The target is a bacterial hydroxymethylpyrimidine/phosphomethylpyrimidine kinase, an enzyme of thiamine biosynthesis.

Target sequence, possibly only part of the protein: MQADIKTIQERHVFATNVVVAITAQNTLGVQASLPLSLINQQFASLATDFKIRACKTGMLADAEHVATVAENLRHYDWGPLTLDPVMIAKGGAQLLADDAIDTLRTELLPLATVLTPNLPETEVLTGSRIKTTADFKQAAHQLQQMGAKNIIIKGAI

The site combines an exposed strand with a neighbouring helix, and the binder is an 86-residue miniprotein.

Starting binder: MIIVEREGDSLIITNIDGDMITVDLFPVRDVDMAGQTMADMLRDAGGRPVTIRVLQSRDRYVRLLLRLFLRHAREDGVSLRNVRIQ

This is the structural model for those sequences.
């Protein structure tokens, strides 16, 4: 992130994160997400003050937040989107409820210029088990058919 | 080992490093991003020997991908000393 910001600043371009990542604190069992109106205000304030040419998302709280982020990204032209579909905490706990994952598939994933799932996230998104290199390639094609443009899957088998 | 191939309108880059597998799929129009991704794979290898296996070596976009990969690696200061392209 910081290296990307320095490169963009050198070219007089500003990069920003859409912050719903307050939900990273949810790995402790506490929901700490922003009110939807505040998310809308963040988008509006940033769009007023900056020409945003690229964006990345990470941890999203729930279905309503996923939908709100997707709606704002459709409304504001913030350039290519990198979607990191964070669903599982480092301890193995699922961070997103199933309805949030469904909303991510339908509303946010089609907006992604780059989708960067790990192996468990890929299996959740595609509904498939991945055991071979051929399975990786098939899953990448499935994710592309769901609307994402560039697919990067990483995992050990 | 890095495997480069084209399937339809997509470039596919498979990186196999021990038990870790990465599969990157790019539309052919994003060949420059694919090239940068390959350069990043080399940087992450940290100078270890890397074999790049090219499945459609005469394909126009595969050849362009390899050229862009090499350009990005050089621009980024990534060593090509231990890279073998087959």
């Amino acid at each position: 992130m910081q290296a990307d910001i320095k490169t963009i600043q050198e070219r007089h371009v500003f990069a920003t994160n859409v912050v719903v990542a307050i939900t990273a604190q949810n790995t402790l069992g506490v929901q700490a997400s922003l009110p939807l109106s505040l998310i809308n205000q963040q988008f509006a304030s940033l769009a007023t003050d900056f020409k945003i040419r690229a964006c990345k998302t990470g941890m999203l709280a729930d279905a309503e937040h996923v939908a709100t982020v997707a709606e704002n990204l459709r409304h504001y032209d913030w350039g290519p989107l990198t979607l990191d579909p964070v669903m599982i905490a480092k301890g193995g706990a699922q961070l997103l409820a199933d309805d949030a994952i469904d909303t991510l598939r339908t509303e946010l994933l089609p907006l992604a210029t780059v989708l960067t799932p790990n192996l468990p996230e890929t299996e959740v998104l595609t509904g498939s088990r991945i055991k071979t290199t051929a399975d990786f390639k098939q899953a990448a094609h499935q994710l592309q058919q769901m609307g994402a443009k560039n697919i990067i899957i990483k995992g050990a088998i | 080992m890095i495997i480069v191939e084209r399937e339809g309108d997509s470039l596919i880059i498979t990186n196999i490093d021990g038990d870790m597998i990465t599969v990157d799929l790019f539309p052919v129009r994003d060949v420059d991003m694919a090239g940068q991704t390959m350069a990043d794979m080399l940087r992450d290898a940290g100078g270890r020997p890397v074999t790049i296996r090219v499945l459609q070596s005469r394909d126009r976009y595969v050849r362009l991908l390899l050229r862009l990969f090499l350009r990005h690696a050089r621009e980024d200061g990534v060593s090509l000393r231990n890279v073998r392209i087959q």

The binder's third strand pairs with the target strand, forming backbone hydrogen bonds from I21, V23 and L25 to target G155, I153 and I151. Binder side chains also meet the target helix from F136 to Q144. All structures and binding effects here are model predictions, and experiments might show otherwise.

Every swap is in the binder, and each mutant is compared with the working design, the best sequence up to that point.

## Mutant 1: E5L

Does E5L lose affinity for the target?

Prediction: Yes, much affinity is lost. E5, on the binder's first strand, forms a salt bridge with target K137. Leucine has no charge to offer that lysine, which may explain why the mutant cannot be placed reliably on the target.

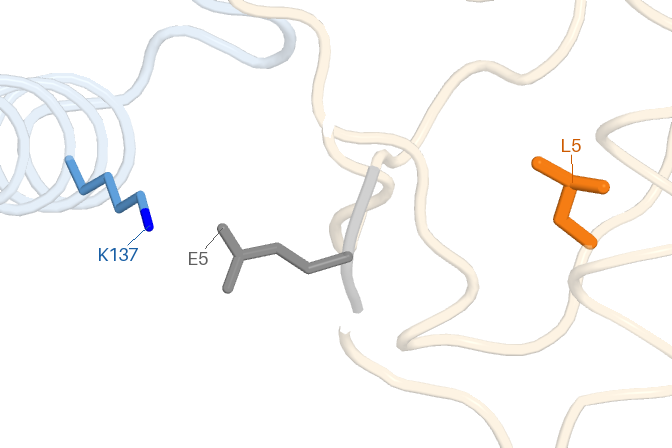
E5L overlaid on the earlier pose near target K137, with the old side chain gray, the new one orange and target residues blue. Each close-up shows one of several predicted models, with close polar atoms joined by dashes; the text counts only contacts that most of the models share.

## Mutant 2: L25M

Compared with the working design, does L25M bind better?

Prediction: No, binding is on a par. Methionine, like leucine, rests against target A140, H141 and Q144 and keeps the backbone bond to I151. This third-strand position seems to accept either hydrophobic side chain. Leucine stays.

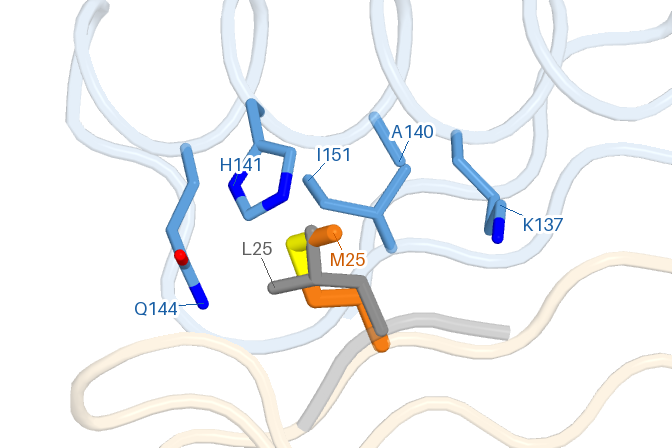
L25M with target K137, A140, H141, Q144 and I151.

## Mutant 3: V23F

Is V23F an improvement in binding?

Prediction: No, a regression. V23 sits in the middle of the paired strand, against target F136 and K137. With phenylalanine, no dependable bound arrangement emerges. The ring is probably too bulky for a spot held so close to the target by strand pairing.

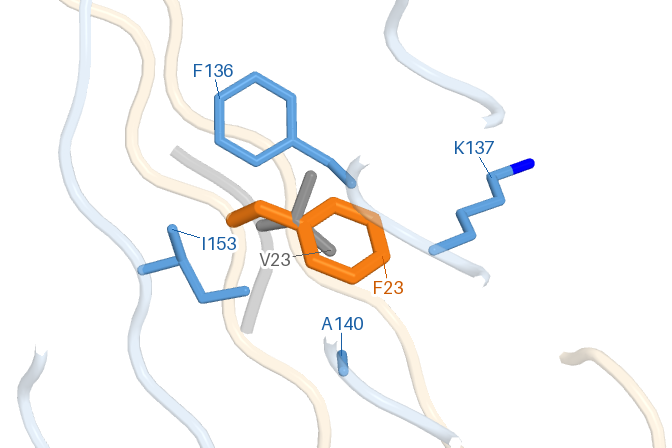
V23F with target F136, K137, A140 and I153.

## Mutant 4: E5M

Does E5M cost the binder affinity?

Prediction: Yes, a great deal. Methionine is long and flexible like glutamate, but it cannot form the salt bridge to target K137, and the binder's placement becomes uncertain. Reach without charge appears insufficient.

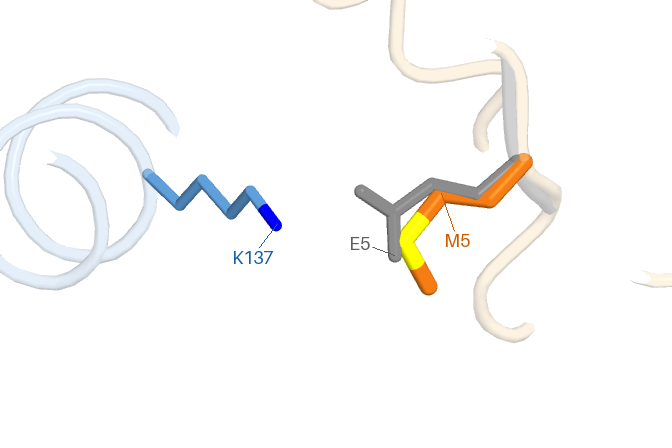
E5M overlaid on the earlier pose near target K137.

## Mutant 5: I21S

Does I21S bind better than the working design?

Prediction: No, binding declines. I21, on the third strand, nestles against target F136 and I157. Small, polar serine would cover those hydrophobic residues poorly, a likely reason the mutant finds no convincing fit.

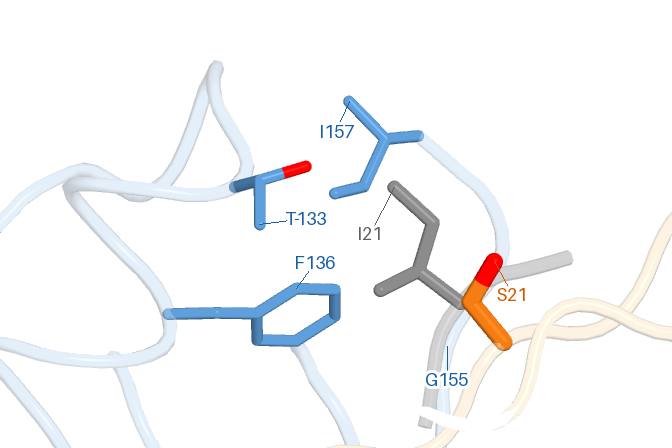
I21S with target T133, F136, G155 and I157.

## Mutant 6: D19S

Does D19S improve binding?

Prediction: No, it is neither better nor worse. In the loop before the third strand, aspartate and serine both only graze target G155, A156 and I157. The charge seems to matter little here, and D19 stays.

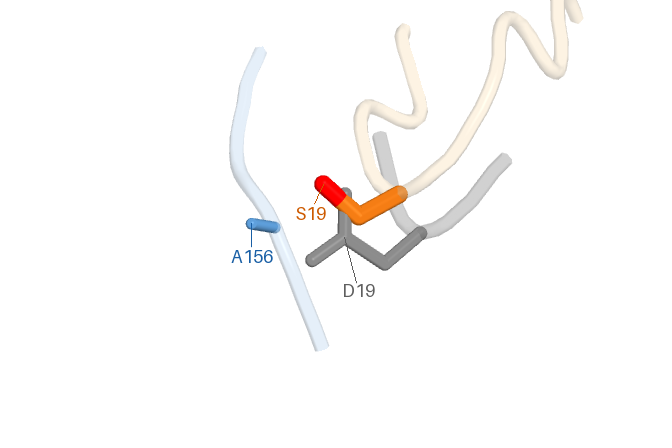
D19S with target A156.

## Mutant 7: S10N

Does S10N lose affinity for the target?

Prediction: No, it gains a great deal. S10, on the second strand, hardly reaches target Q144, whereas asparagine forms a hydrogen bond with it. The longer side chain and its amide plausibly close a gap that serine cannot. S10N enters the working design.

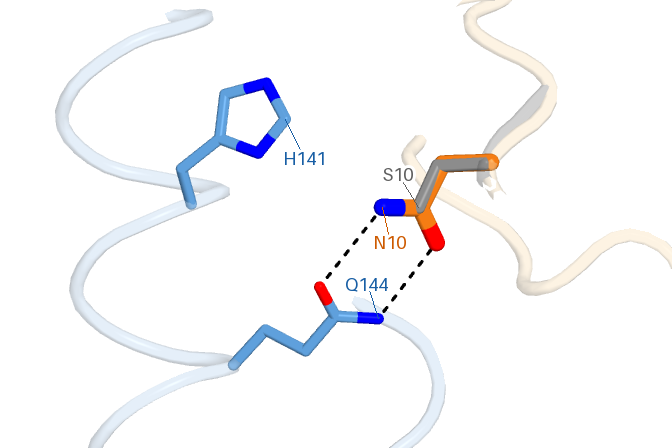
S10N with target H141 and Q144.

## Mutant 8: T14N

Compared with the working design, now carrying N10, does T14N bind better?

Prediction: No, binding declines. Both residues merely brush target T133 and K137, so the contacts do not explain the result. One possibility is that threonine, which favours strand structure, supports the binder's second strand better.

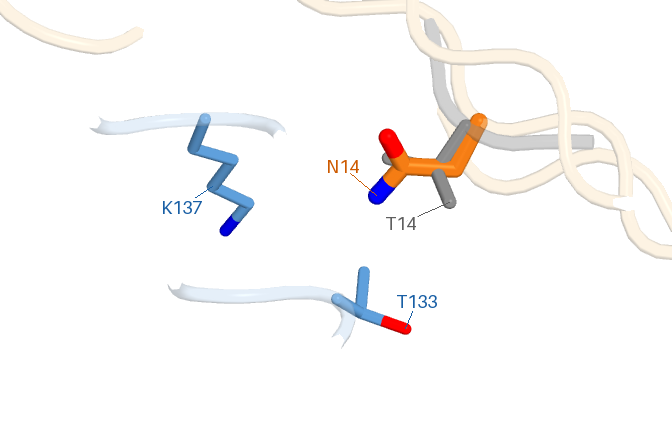
T14N with target T133 and K137.

## Mutant 9: V23I

Is V23I an improvement in binding?

Prediction: No, a step back. Isoleucine keeps valine's contacts with target F136 and K137 and its backbone bond to I153, but binder I12 loses contact with K137. The extra carbon may disturb the packing around that lysine.

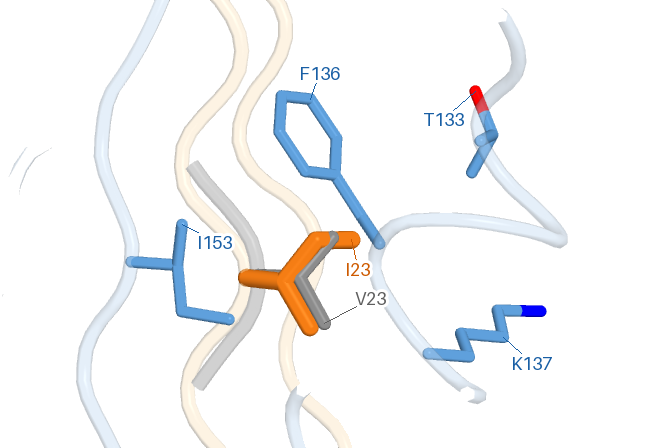
V23I with target T133, F136, K137 and I153.

## Mutant 10: I12G

Does I12G lose affinity?

Prediction: Yes, affinity falls. I12 reaches from the second strand to lie against target K137, while glycine makes no lasting target contact. The swap probably uncovers the lysine's hydrocarbon stem, and it may also loosen the binder strand.

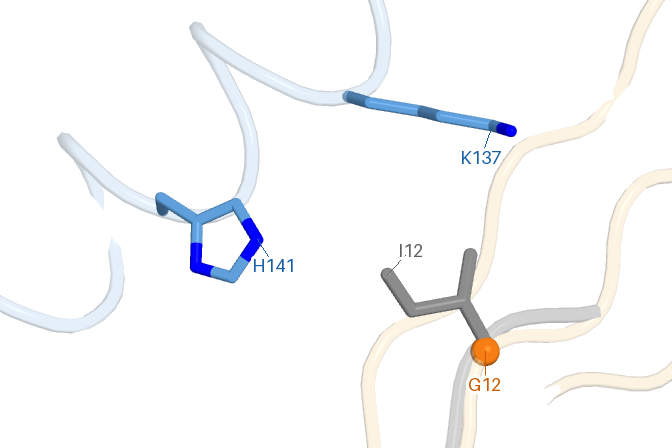
I12G with target K137 and H141.

## Mutant 11: E5R

Does E5R bind better than the working design?

Prediction: No, binding declines sharply. Arginine replaces the negative partner of target K137 with a positive charge, and the complex has no well-defined arrangement. Repulsion may contribute, though the neutral swaps suggest that losing the acid is damaging enough.

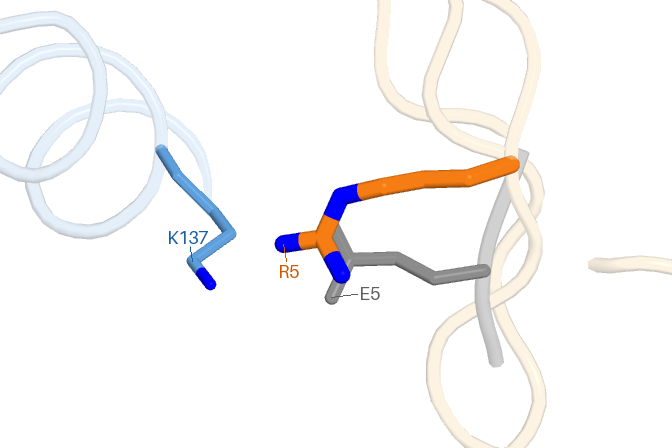
E5R overlaid on the earlier pose near target K137.

## Mutant 12: V23F

With N10 present, does V23F improve binding?

Prediction: No, it is a large regression. Valine's fit against target F136 and K137 again gives way to an uncertain placement. Together with V23I, this suggests there is little room for anything larger than valine.

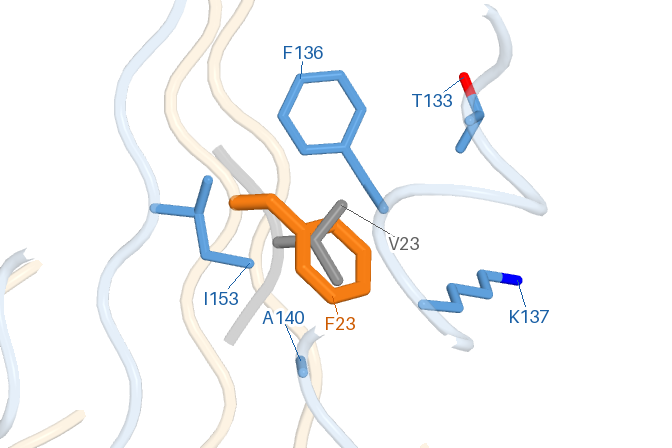
V23F with target T133, F136, K137, A140 and I153.

## Mutant 13: E5D

Does E5D lose affinity for the target?

Prediction: Yes, affinity is lost. Aspartate keeps the charge but is one carbon shorter and holds no steady target contact. Binder E7 takes over the salt bridge to target K137 and gives up its hydrogen bond to target H141. Position 5 apparently needs both charge and reach.

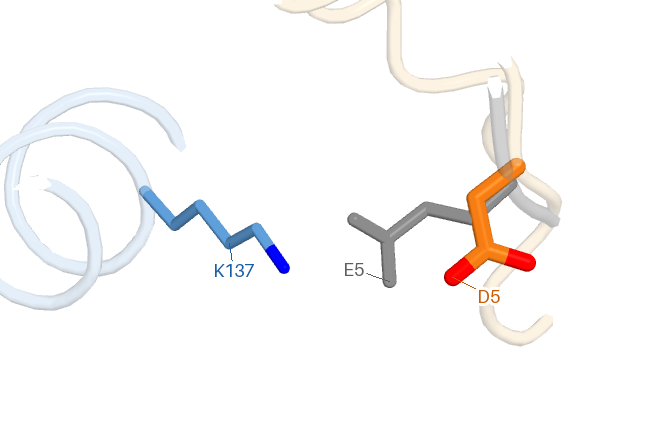
E5D with target K137.

## Mutant 14: D24A

Compared with the working design, does D24A bind better?

Prediction: Yes, binding improves. Both residues lie against target I152 from the third strand, but alanine may suit that hydrophobic neighbour better than a carboxylate, which prefers water. Binder T22 also gains contact with target K154, and binder M33 shifts from target V114 to T113, so the benefit may be partly indirect. D24A joins the working design.

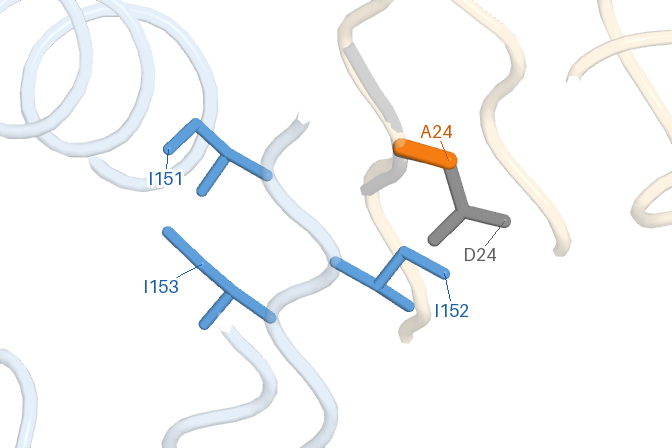
D24A with target I151, I152 and I153.

## Mutant 15: D30M

Does D30M improve on the binding of S10N+D24A?

Prediction: No, binding is about the same. In this binder loop, methionine still touches target N150 but lacks aspartate's hydrogen bond to it, and binder M33 loses contact with target T113. Neither interaction appears decisive. D30 stays.

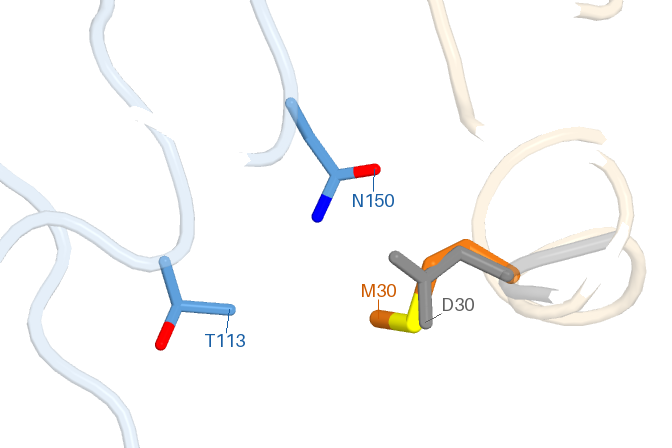
D30M with target T113 and N150.

## Mutant 16: I21V

Does I21V cost the binder affinity?

Prediction: No, affinity is preserved. Valine retains the contacts with target F136 and I157 and the backbone bond to G155. Set beside I21S, this suggests that hydrophobic character matters more than exact size. With nothing gained, I21 stays.

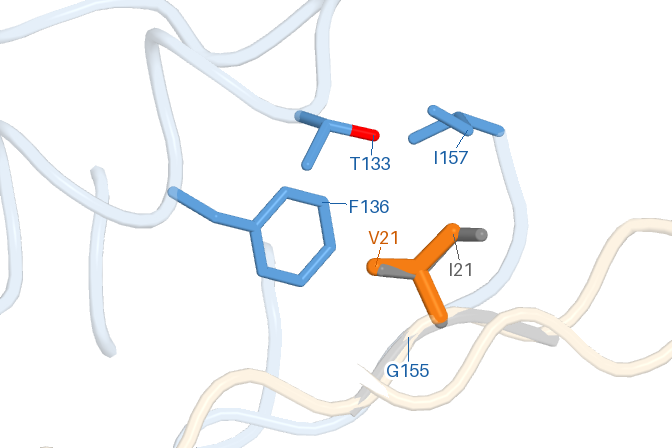
I21V with target T133, F136, G155 and I157.

## Mutant 17: G35A

Does G35A bind better than the working design?

Prediction: No, the two are on a par. Neither residue at this position in the binder's first helix keeps contact with the target. Binder A24 loses its contact with target I152 at no evident cost. The swap is not kept.

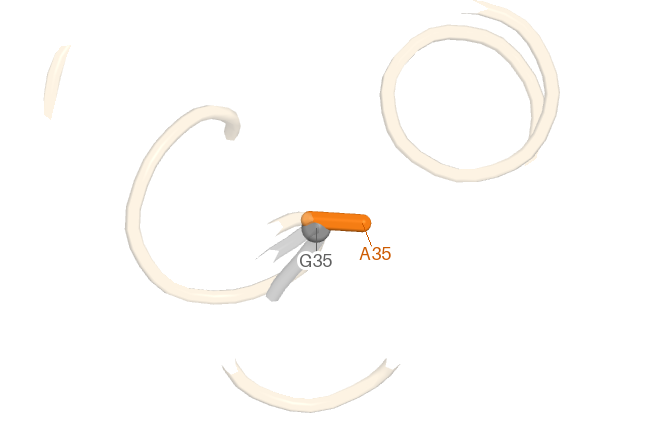
G35A, with no target residue near enough to draw.

## What the predictions favor

The best design overall is S10N+D24A, which is predicted to bind far better than the starting binder.

Final binder: MIIVEREGDNLIITNIDGDMITVALFPVRDVDMAGQTMADMLRDAGGRPVTIRVLQSRDRYVRLLLRLFLRHAREDGVSLRNVRIQ

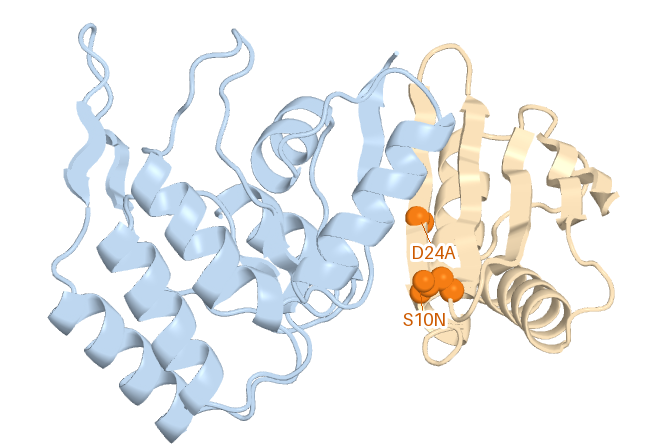
The final complex, with the target pale blue, the binder pale orange and the S10N+D24A side chains as orange spheres.

The predictions favor a binder strand that pairs with target I151, I153 and G155 and carries well-fitted hydrophobic side chains. That means isoleucine or valine at binder position 21, valine at 23, and leucine or methionine at 25. At 24, beside target I152, alanine is preferred to aspartate.

Along the target helix, K137 is best served by a salt bridge from binder E5 and nonpolar contact from binder I12. Binder E7 and N10 add hydrogen bonds to target H141 and Q144. Binder positions 19, 30 and 35 tolerate the swaps tried.

The changes expected to weaken binding are shortening, neutralising or reversing the acid at binder position 5, enlarging 23, putting a small polar residue at 21, removing the side chain at 12, and replacing threonine with asparagine at 14.